The target is a polymerase beta nucleotidyltransferase domain-containing protein from Bacteroidota, possibly a single domain of it. The site spans a helix bearing both hydrophobic and acidic side chains, a neighbouring strand, and a loop with exposed backbone leading into another helix.

Target sequence: MQPDLNKLLDLEKLIPLLENHQVNKAYLFGSILNENFDSNTSDFDFLVEIDEADPLVKGELLISLWDKLESLTNRKVDLLTPESLTNPILKKSIDANKMKIYDRSGAEVFD

Starting binder, a helical minibinder of 63 residues: FSDEELLRKIRELEEAEPAGRAFARRLARRYGADYGRRWLEWFRRNQAFHRRWYEAELARVRA

Co-folded model of the target and the binder:
Amino acid sequence: MQPDLNKLLDLEKLIPLLENHQVNKAYLFGSILNENFDSNTSDFDFLVEIDEADPLVKGELLISLWDKLESLTNRKVDLLTPESLTNPILKKSIDANKMKIYDRSGAEVFD
Amino acid sequence: FSDEELLRKIRELEEAEPAGRAFARRLARRYGADYGRRWLEWFRRNQAFHRRWYEAELARVRA
């Protein structure tokens, strides 16, 4: 079964939100990619790469994005970054099962 | 991971809390108290996310 992202997420609002937070790449993972996803109660799990070198500026962007993602989706959001994934076994599992939803280059849509 | 490595990883998560609080205070100073509070909340959720994985793996190794 393939997820229908247009039914689950408002992509017209999501893409500009990601662009405005210096996001290079963004992915979904976790239950949203499963047949057992409950559109009413399941959390959204995002992995995002924020292209910013200053840790304080990056922290502001992360929190602003996290707040706006919860507003956009009207539910709890788990927001991870590659730097925050310190468990290499978990990182492998997520990398193997994630779906790319945004790439600043525009090269890989519908991964 | 061995039992000892998993316990060390859990300890490392616990030992990171003071640095997380310090960064939250820096963020609050620059961007306001709401950002500091939300960052600390985010940090603790990330720590809990990883802790659950290490604890589950520890249980499997010990079984």

The structures, and whether each change helps or hurts binding, are computed predictions that no measurement has checked. Each design mutates the parent, the best binder so far. Mutated residues always belong to the binder, and the partners they touch belong to the target.

## Design 1

Problem: W42 lies against target L62, I63, W66 and S84 and hydrogen-bonds to the L79 backbone, while F49 touches L80 and L90. What do W42->N and F49->M do?

Solution: The prediction is about level, and the parent stays. N42 keeps only W66 and the L79 bond, while M49 adds target F29 and D78. Gains may offset losses.

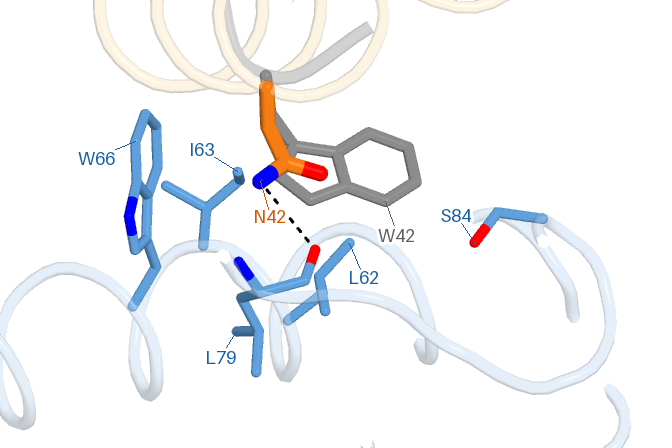
W42->N, with the old side chain gray, the new one orange, and target L62, I63, W66, L79 and S84 blue. Here and below, any dashes link polar atoms that lie close in one sampled model; a bond that most other predictions lack is treated as absent in the text.

## Design 2

Problem: N46 hydrogen-bonds to target S84, and H50 to the backbone of loop residues S84, T86 and N87. How do N46->H and H50->W fare?

Solution: The design comes out far behind in the prediction. No reliable bound arrangement emerges. The larger rings may crowd the loop, though neither can be blamed alone.

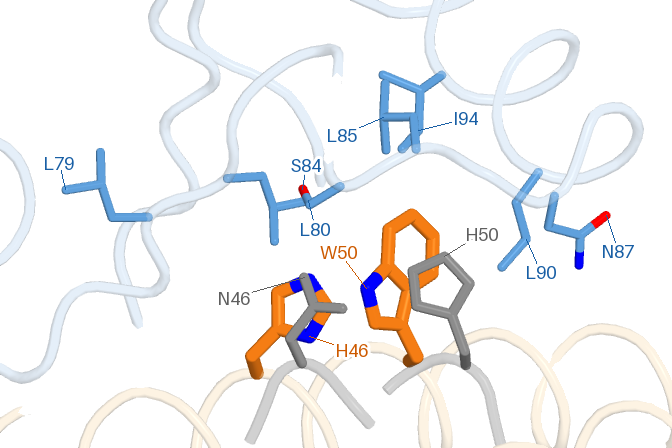
N46->H and H50->W near target L79, L80, S84, L85 and N87.

## Design 3

Problem: Y35 hydrogen-bonds to target E60 and rests against E60, I63 and S64. What follows from Y35->F?

Solution: Predicted binding hardly moves, so the parent is kept. F35 loses the bond and S64 but still covers E60 and I63, suggesting that the hydroxyl is dispensable.

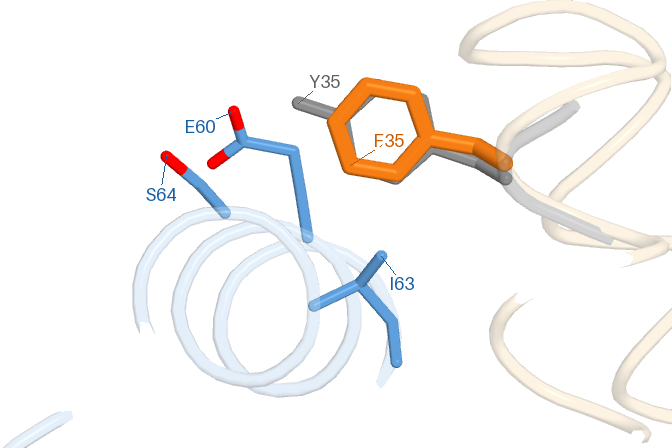
Y35->F beside target E60, I63 and S64.

## Design 4

Problem: D34 has no consistent contact with the target. What does D34->Y do?

Solution: It comes out ahead in the prediction and is carried forward. Y34 lies against target D67 and hydrogen-bonds to it, although binder Y35 loses its bond to E60. Replacing a negative charge with a hydrogen-bond donor probably suits this acidic patch.

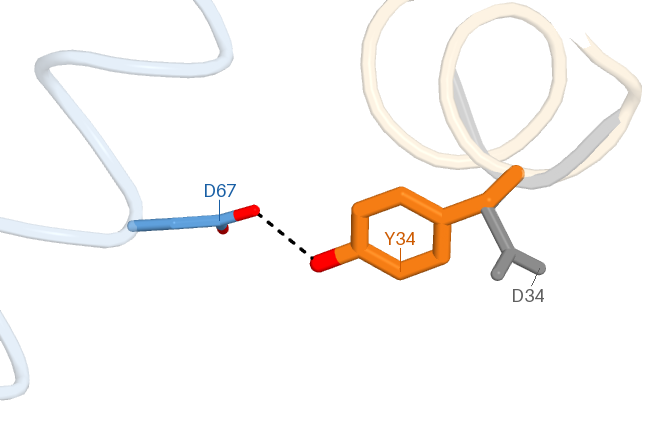
D34->Y beside target D67.

## Design 5

Problem: Y35 touches target E60 and I63, F49 touches L80 and L90, and W53 touches N87, I89 and L90. What happens with Y35->V, F49->W and W53->H?

Solution: The design roughly ties in the prediction and is set aside. W49 adds target L85 and I94, but V35 keeps only E60 and H53 only L90. One larger side chain may compensate for two smaller ones.

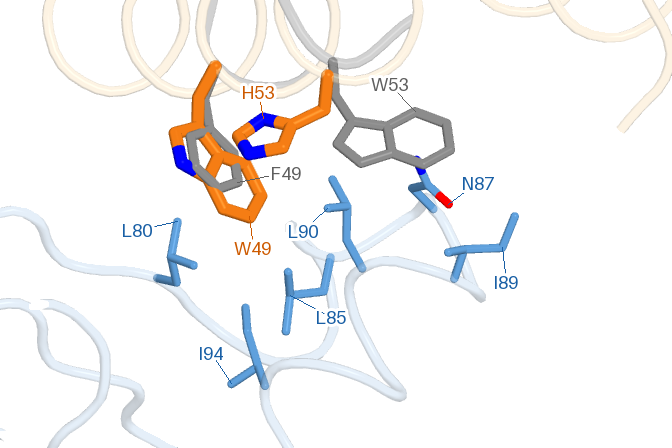
F49->W and W53->H among target L80, L85, N87, I89, L90 and I94.

## Design 6

Problem: R38 forms salt bridges with target D67 and E70 and lies along I63 and W66. W39 also touches I63. How do R38->V and W39->L fare?

Solution: The prediction puts the pair far behind, without a trustworthy placement on the target. Valine cannot form salt bridges, a plausible cost, but the smaller residue at 39 may also matter.

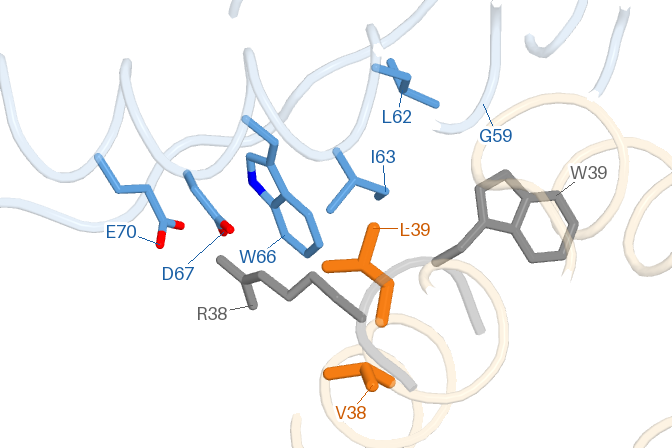
R38->V and W39->L laid onto the parent's pose, near target I63, W66, D67 and E70.

## Design 7

Problem: L27, in the binder's first helix, sits against target L56 and G59. What is the effect of L27->F?

Solution: It comes out behind in the prediction. F27 also reaches target E60 and I63, while binder R26 loses L56. The ring may disturb an already snug fit despite its added contacts.

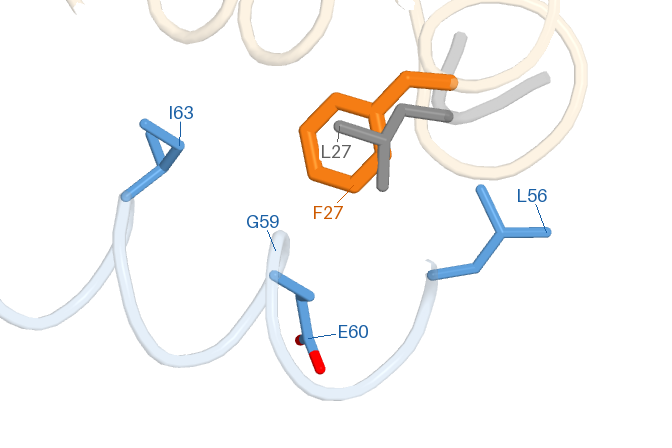
L27->F against target L56, G59, E60 and I63.

## Design 8

Problem: H50 bonds to the backbone of target S84 and T86, and W53 covers N87, I89 and L90. What comes of H50->N and W53->E?

Solution: The parent stays, with the prediction about even. N50 adds hydrogen bonds to target T86 and N87, while E53 retains only L90. Better bonding to the loop may balance the lost packing.

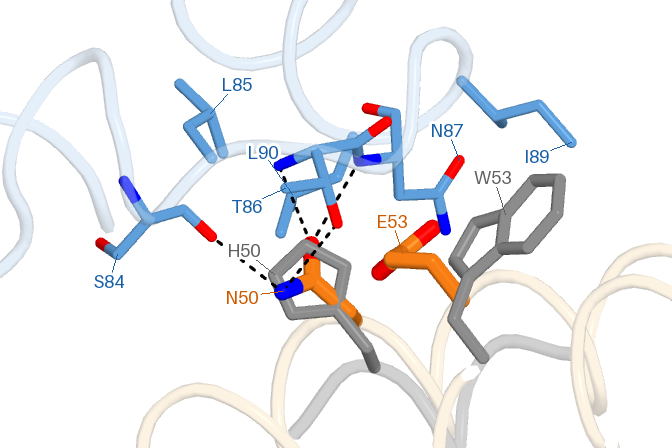
H50->N and W53->E along target S84, T86, N87, I89 and L90.

## Design 9

Problem: Y35 contacts target E60 and I63, and F49 contacts L80 and L90. What do Y35->F and F49->Y change?

Solution: They come out about level in the prediction, and neither is kept. Both rings hold the same partners, so a hydroxyl seems to matter little at either position.

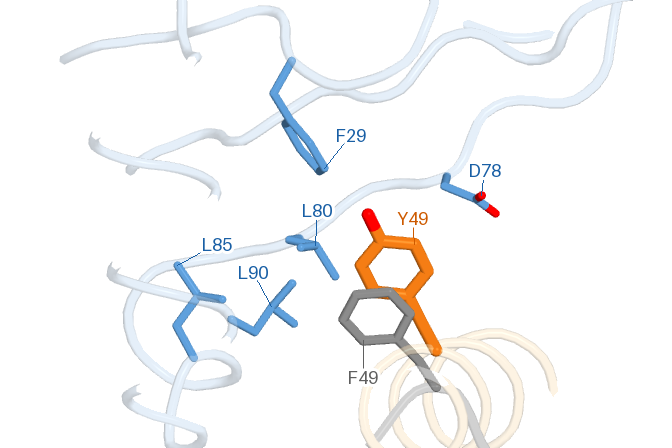
F49->Y near target F29, D78, L80, L85 and L90.

## Design 10

Problem: F1 touches target I89, while R30 lies against L56 and forms a salt bridge with D54. How do F1->I and R30->H fare?

Solution: The prediction is essentially unchanged, and the parent remains. I1 still meets I89, whereas H30 loses the bridge and only grazes L56. That bridge may contribute little, or binder Y35's restored bond to E60 may compensate.

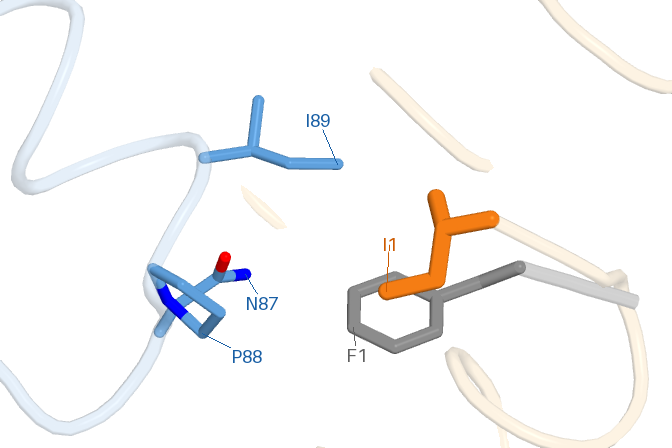
F1->I beside target N87, P88 and I89.

## Design 11

Problem: F49 rests on target L80 and L90, and W53 on N87, I89 and L90. What happens with F49->M and W53->Q?

Solution: The pair comes out ahead in the prediction, giving a new parent. M49 adds target D78, Q53 keeps I89 and L90, and binder H50 gains contacts with T86, N87 and L90. Flexible side chains may let the helix settle against the loop, though the credit cannot be divided.

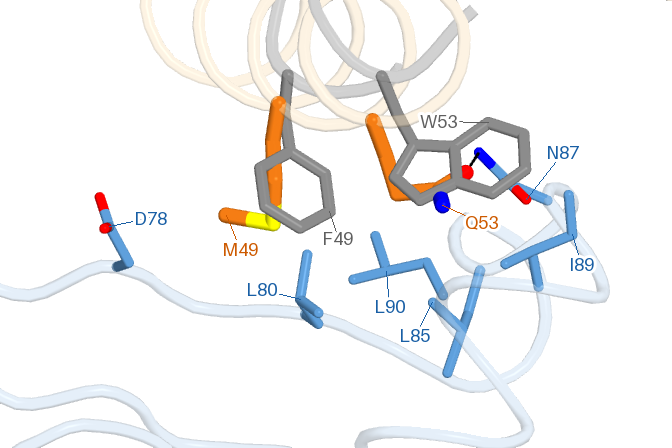
F49->M and W53->Q among target D78, L80, N87, I89 and L90.

## Design 12

Problem: W42 touches target L62, W66 and S84 and bonds to the L79 backbone. What does W42->V do?

Solution: This design falls behind in the prediction. V42 meets only target I63 and W66, and binder E41 and R45 lose W66. Valine is probably too short to reach the strand at L79, which even asparagine managed.

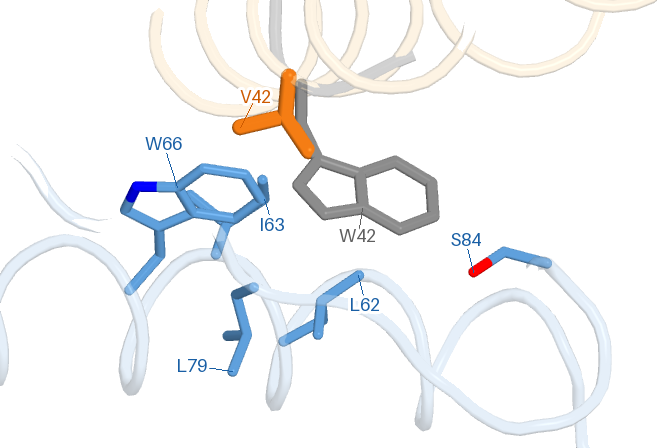
W42->V among target L62, I63, W66, L79 and S84.

## Design 13

Problem: R45 lies against target W66, Q53 against I89 and L90, and Y54 against N87. What follows from R45->F, Q53->L and Y54->T?

Solution: Together they come out far behind in the prediction. F45 trades target W66 for D78, L53 loses I89, and T54 hydrogen-bonds to N87. Replacing a positive charge with a nonpolar ring beside an acid may be costly, but no mutation is isolated.

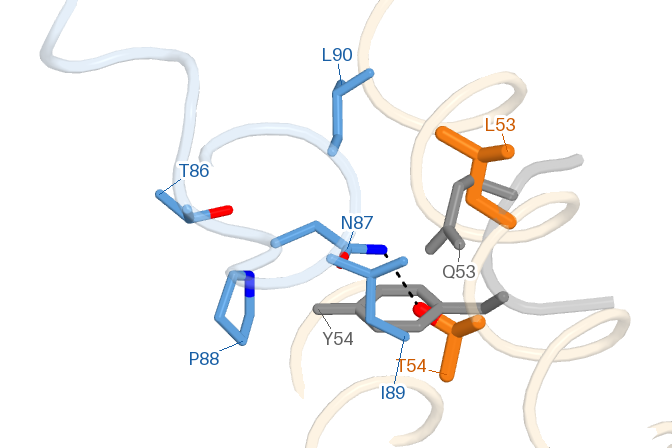
Q53->L and Y54->T near target T86, N87, P88, I89 and L90.

## Design 14

Problem: W39 touches target I63, and H50 nestles against the loop, bonding to S84 and N87. How do W39->Y and H50->Q fare?

Solution: The prediction places them ahead, and both are carried forward. Y39 keeps I63, while Q50 bonds to the backbone of target S84, T86 and N87 and to the T86 side chain. A flexible amide that both donates and accepts hydrogen bonds likely suits this loop, although Y39 may contribute.

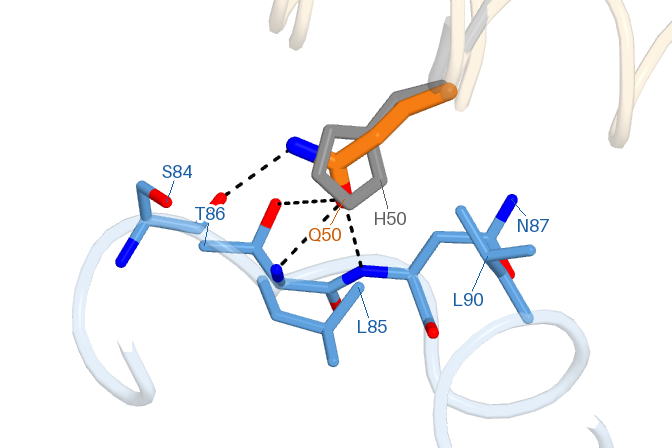
H50->Q beside target S84, L85, T86, N87 and L90.

## Design 15

Problem: F1 touches target P88 and I89, Y35 touches E60 and I63, and W42 meets L62, W66, S84 and the L79 backbone. What do F1->M, Y35->F and W42->L do?

Solution: The design comes out ahead in the prediction and becomes the parent. M1 keeps I89, F35 keeps both partners, and L42 fits among target L62, I63, W66 and L79. Binder N46 leaves S84 to take over the L79 backbone bond. Leucine plausibly fills this hydrophobic hollow well, though it was not tested alone.

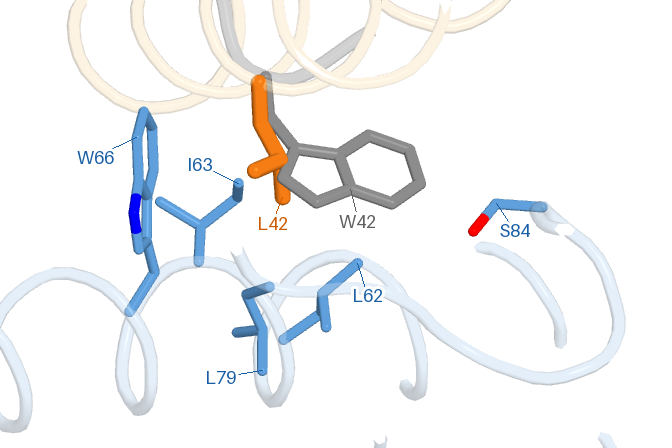
W42->L among target L62, I63, W66, L79 and S84.

## Design 16

Problem: Y39 contacts target I63, and Q50 bonds to the backbone of S84, T86 and N87. What comes of Y39->L and Q50->Y?

Solution: They land far behind in the prediction, with no dependable bound structure. Tyrosine may be too bulky for the loop, but leucine at 39 also appeared in an earlier large setback, so either could be responsible.

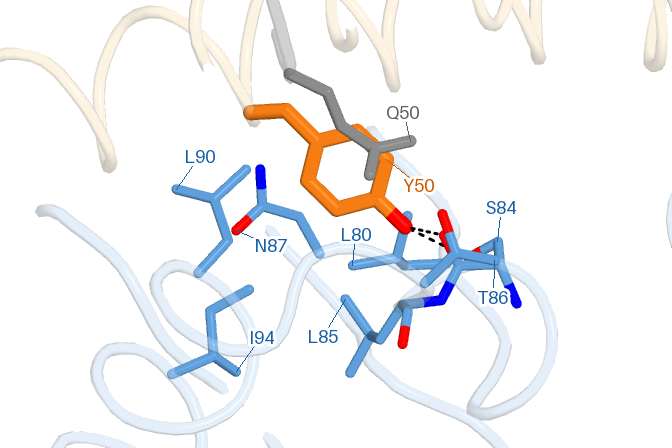
Q50->Y near target S84, L85, T86, N87 and L90.

## Design 17

Problem: E41 rests against target W66, and E57 against I89. What is the effect of E41->D and E57->D?

Solution: The design comes out far behind in the prediction. Both shorter acids keep their partners, while binder M49 loses target F29 and L80, and binder Q53 loses a bond to N87. The helix may shift, but the contacts do not fully explain so large a drop.

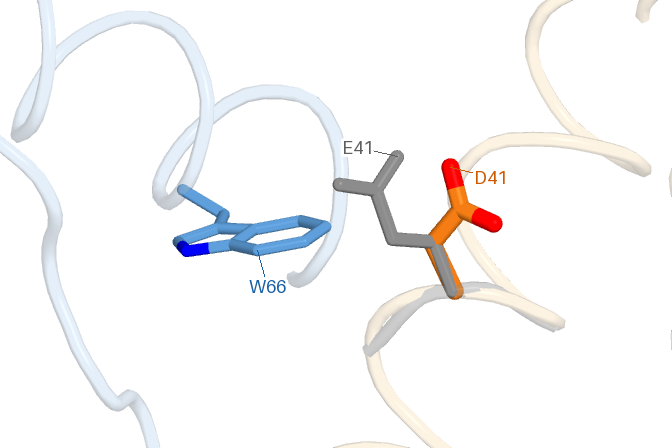
E41->D beside target W66.

## What the target wants

Design 15 is the best overall, far ahead of the start in the prediction. It carries F1->M, D34->Y, Y35->F, W39->Y, W42->L, F49->M, H50->Q and W53->Q.

Final sequence: MSDEELLRKIRELEEAEPAGRAFARRLARRYGAYFGRRYLELFRRNQAMQRRQYEAELARVRA

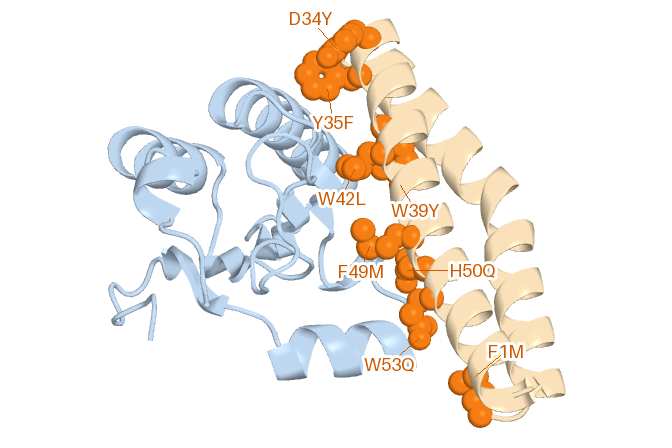
The final complex, with the target pale blue, the binder pale orange, and side chains that differ from the start as orange spheres.

The binder's second helix carries most of the modelled interface. Facing the target's acids, the predictions favor tyrosine at 34 beside D67, with arginines retained at 38 for D67 and E70 and at 45 for D43 and D78. At the hydrophobic centre, they favor aromatic rings at 35 and 39 over target I63, and a residue at 42, such as leucine, that reaches L79. Along the strand and loop, they favor methionine at 49 against target L80 and L90, with amides at 46, 50 and 53 supplying hydrogen bonds. Binder positions 1, 30 and 35 appear tolerant.

The predictions disfavor phenylalanine at 27 and valine at 42. On the less certain evidence of combined mutations, they also argue against large rings at 50, histidine at 46, leucine at 39, replacing the arginines at 38 or 45, and shortening the glutamates at 41 and 57.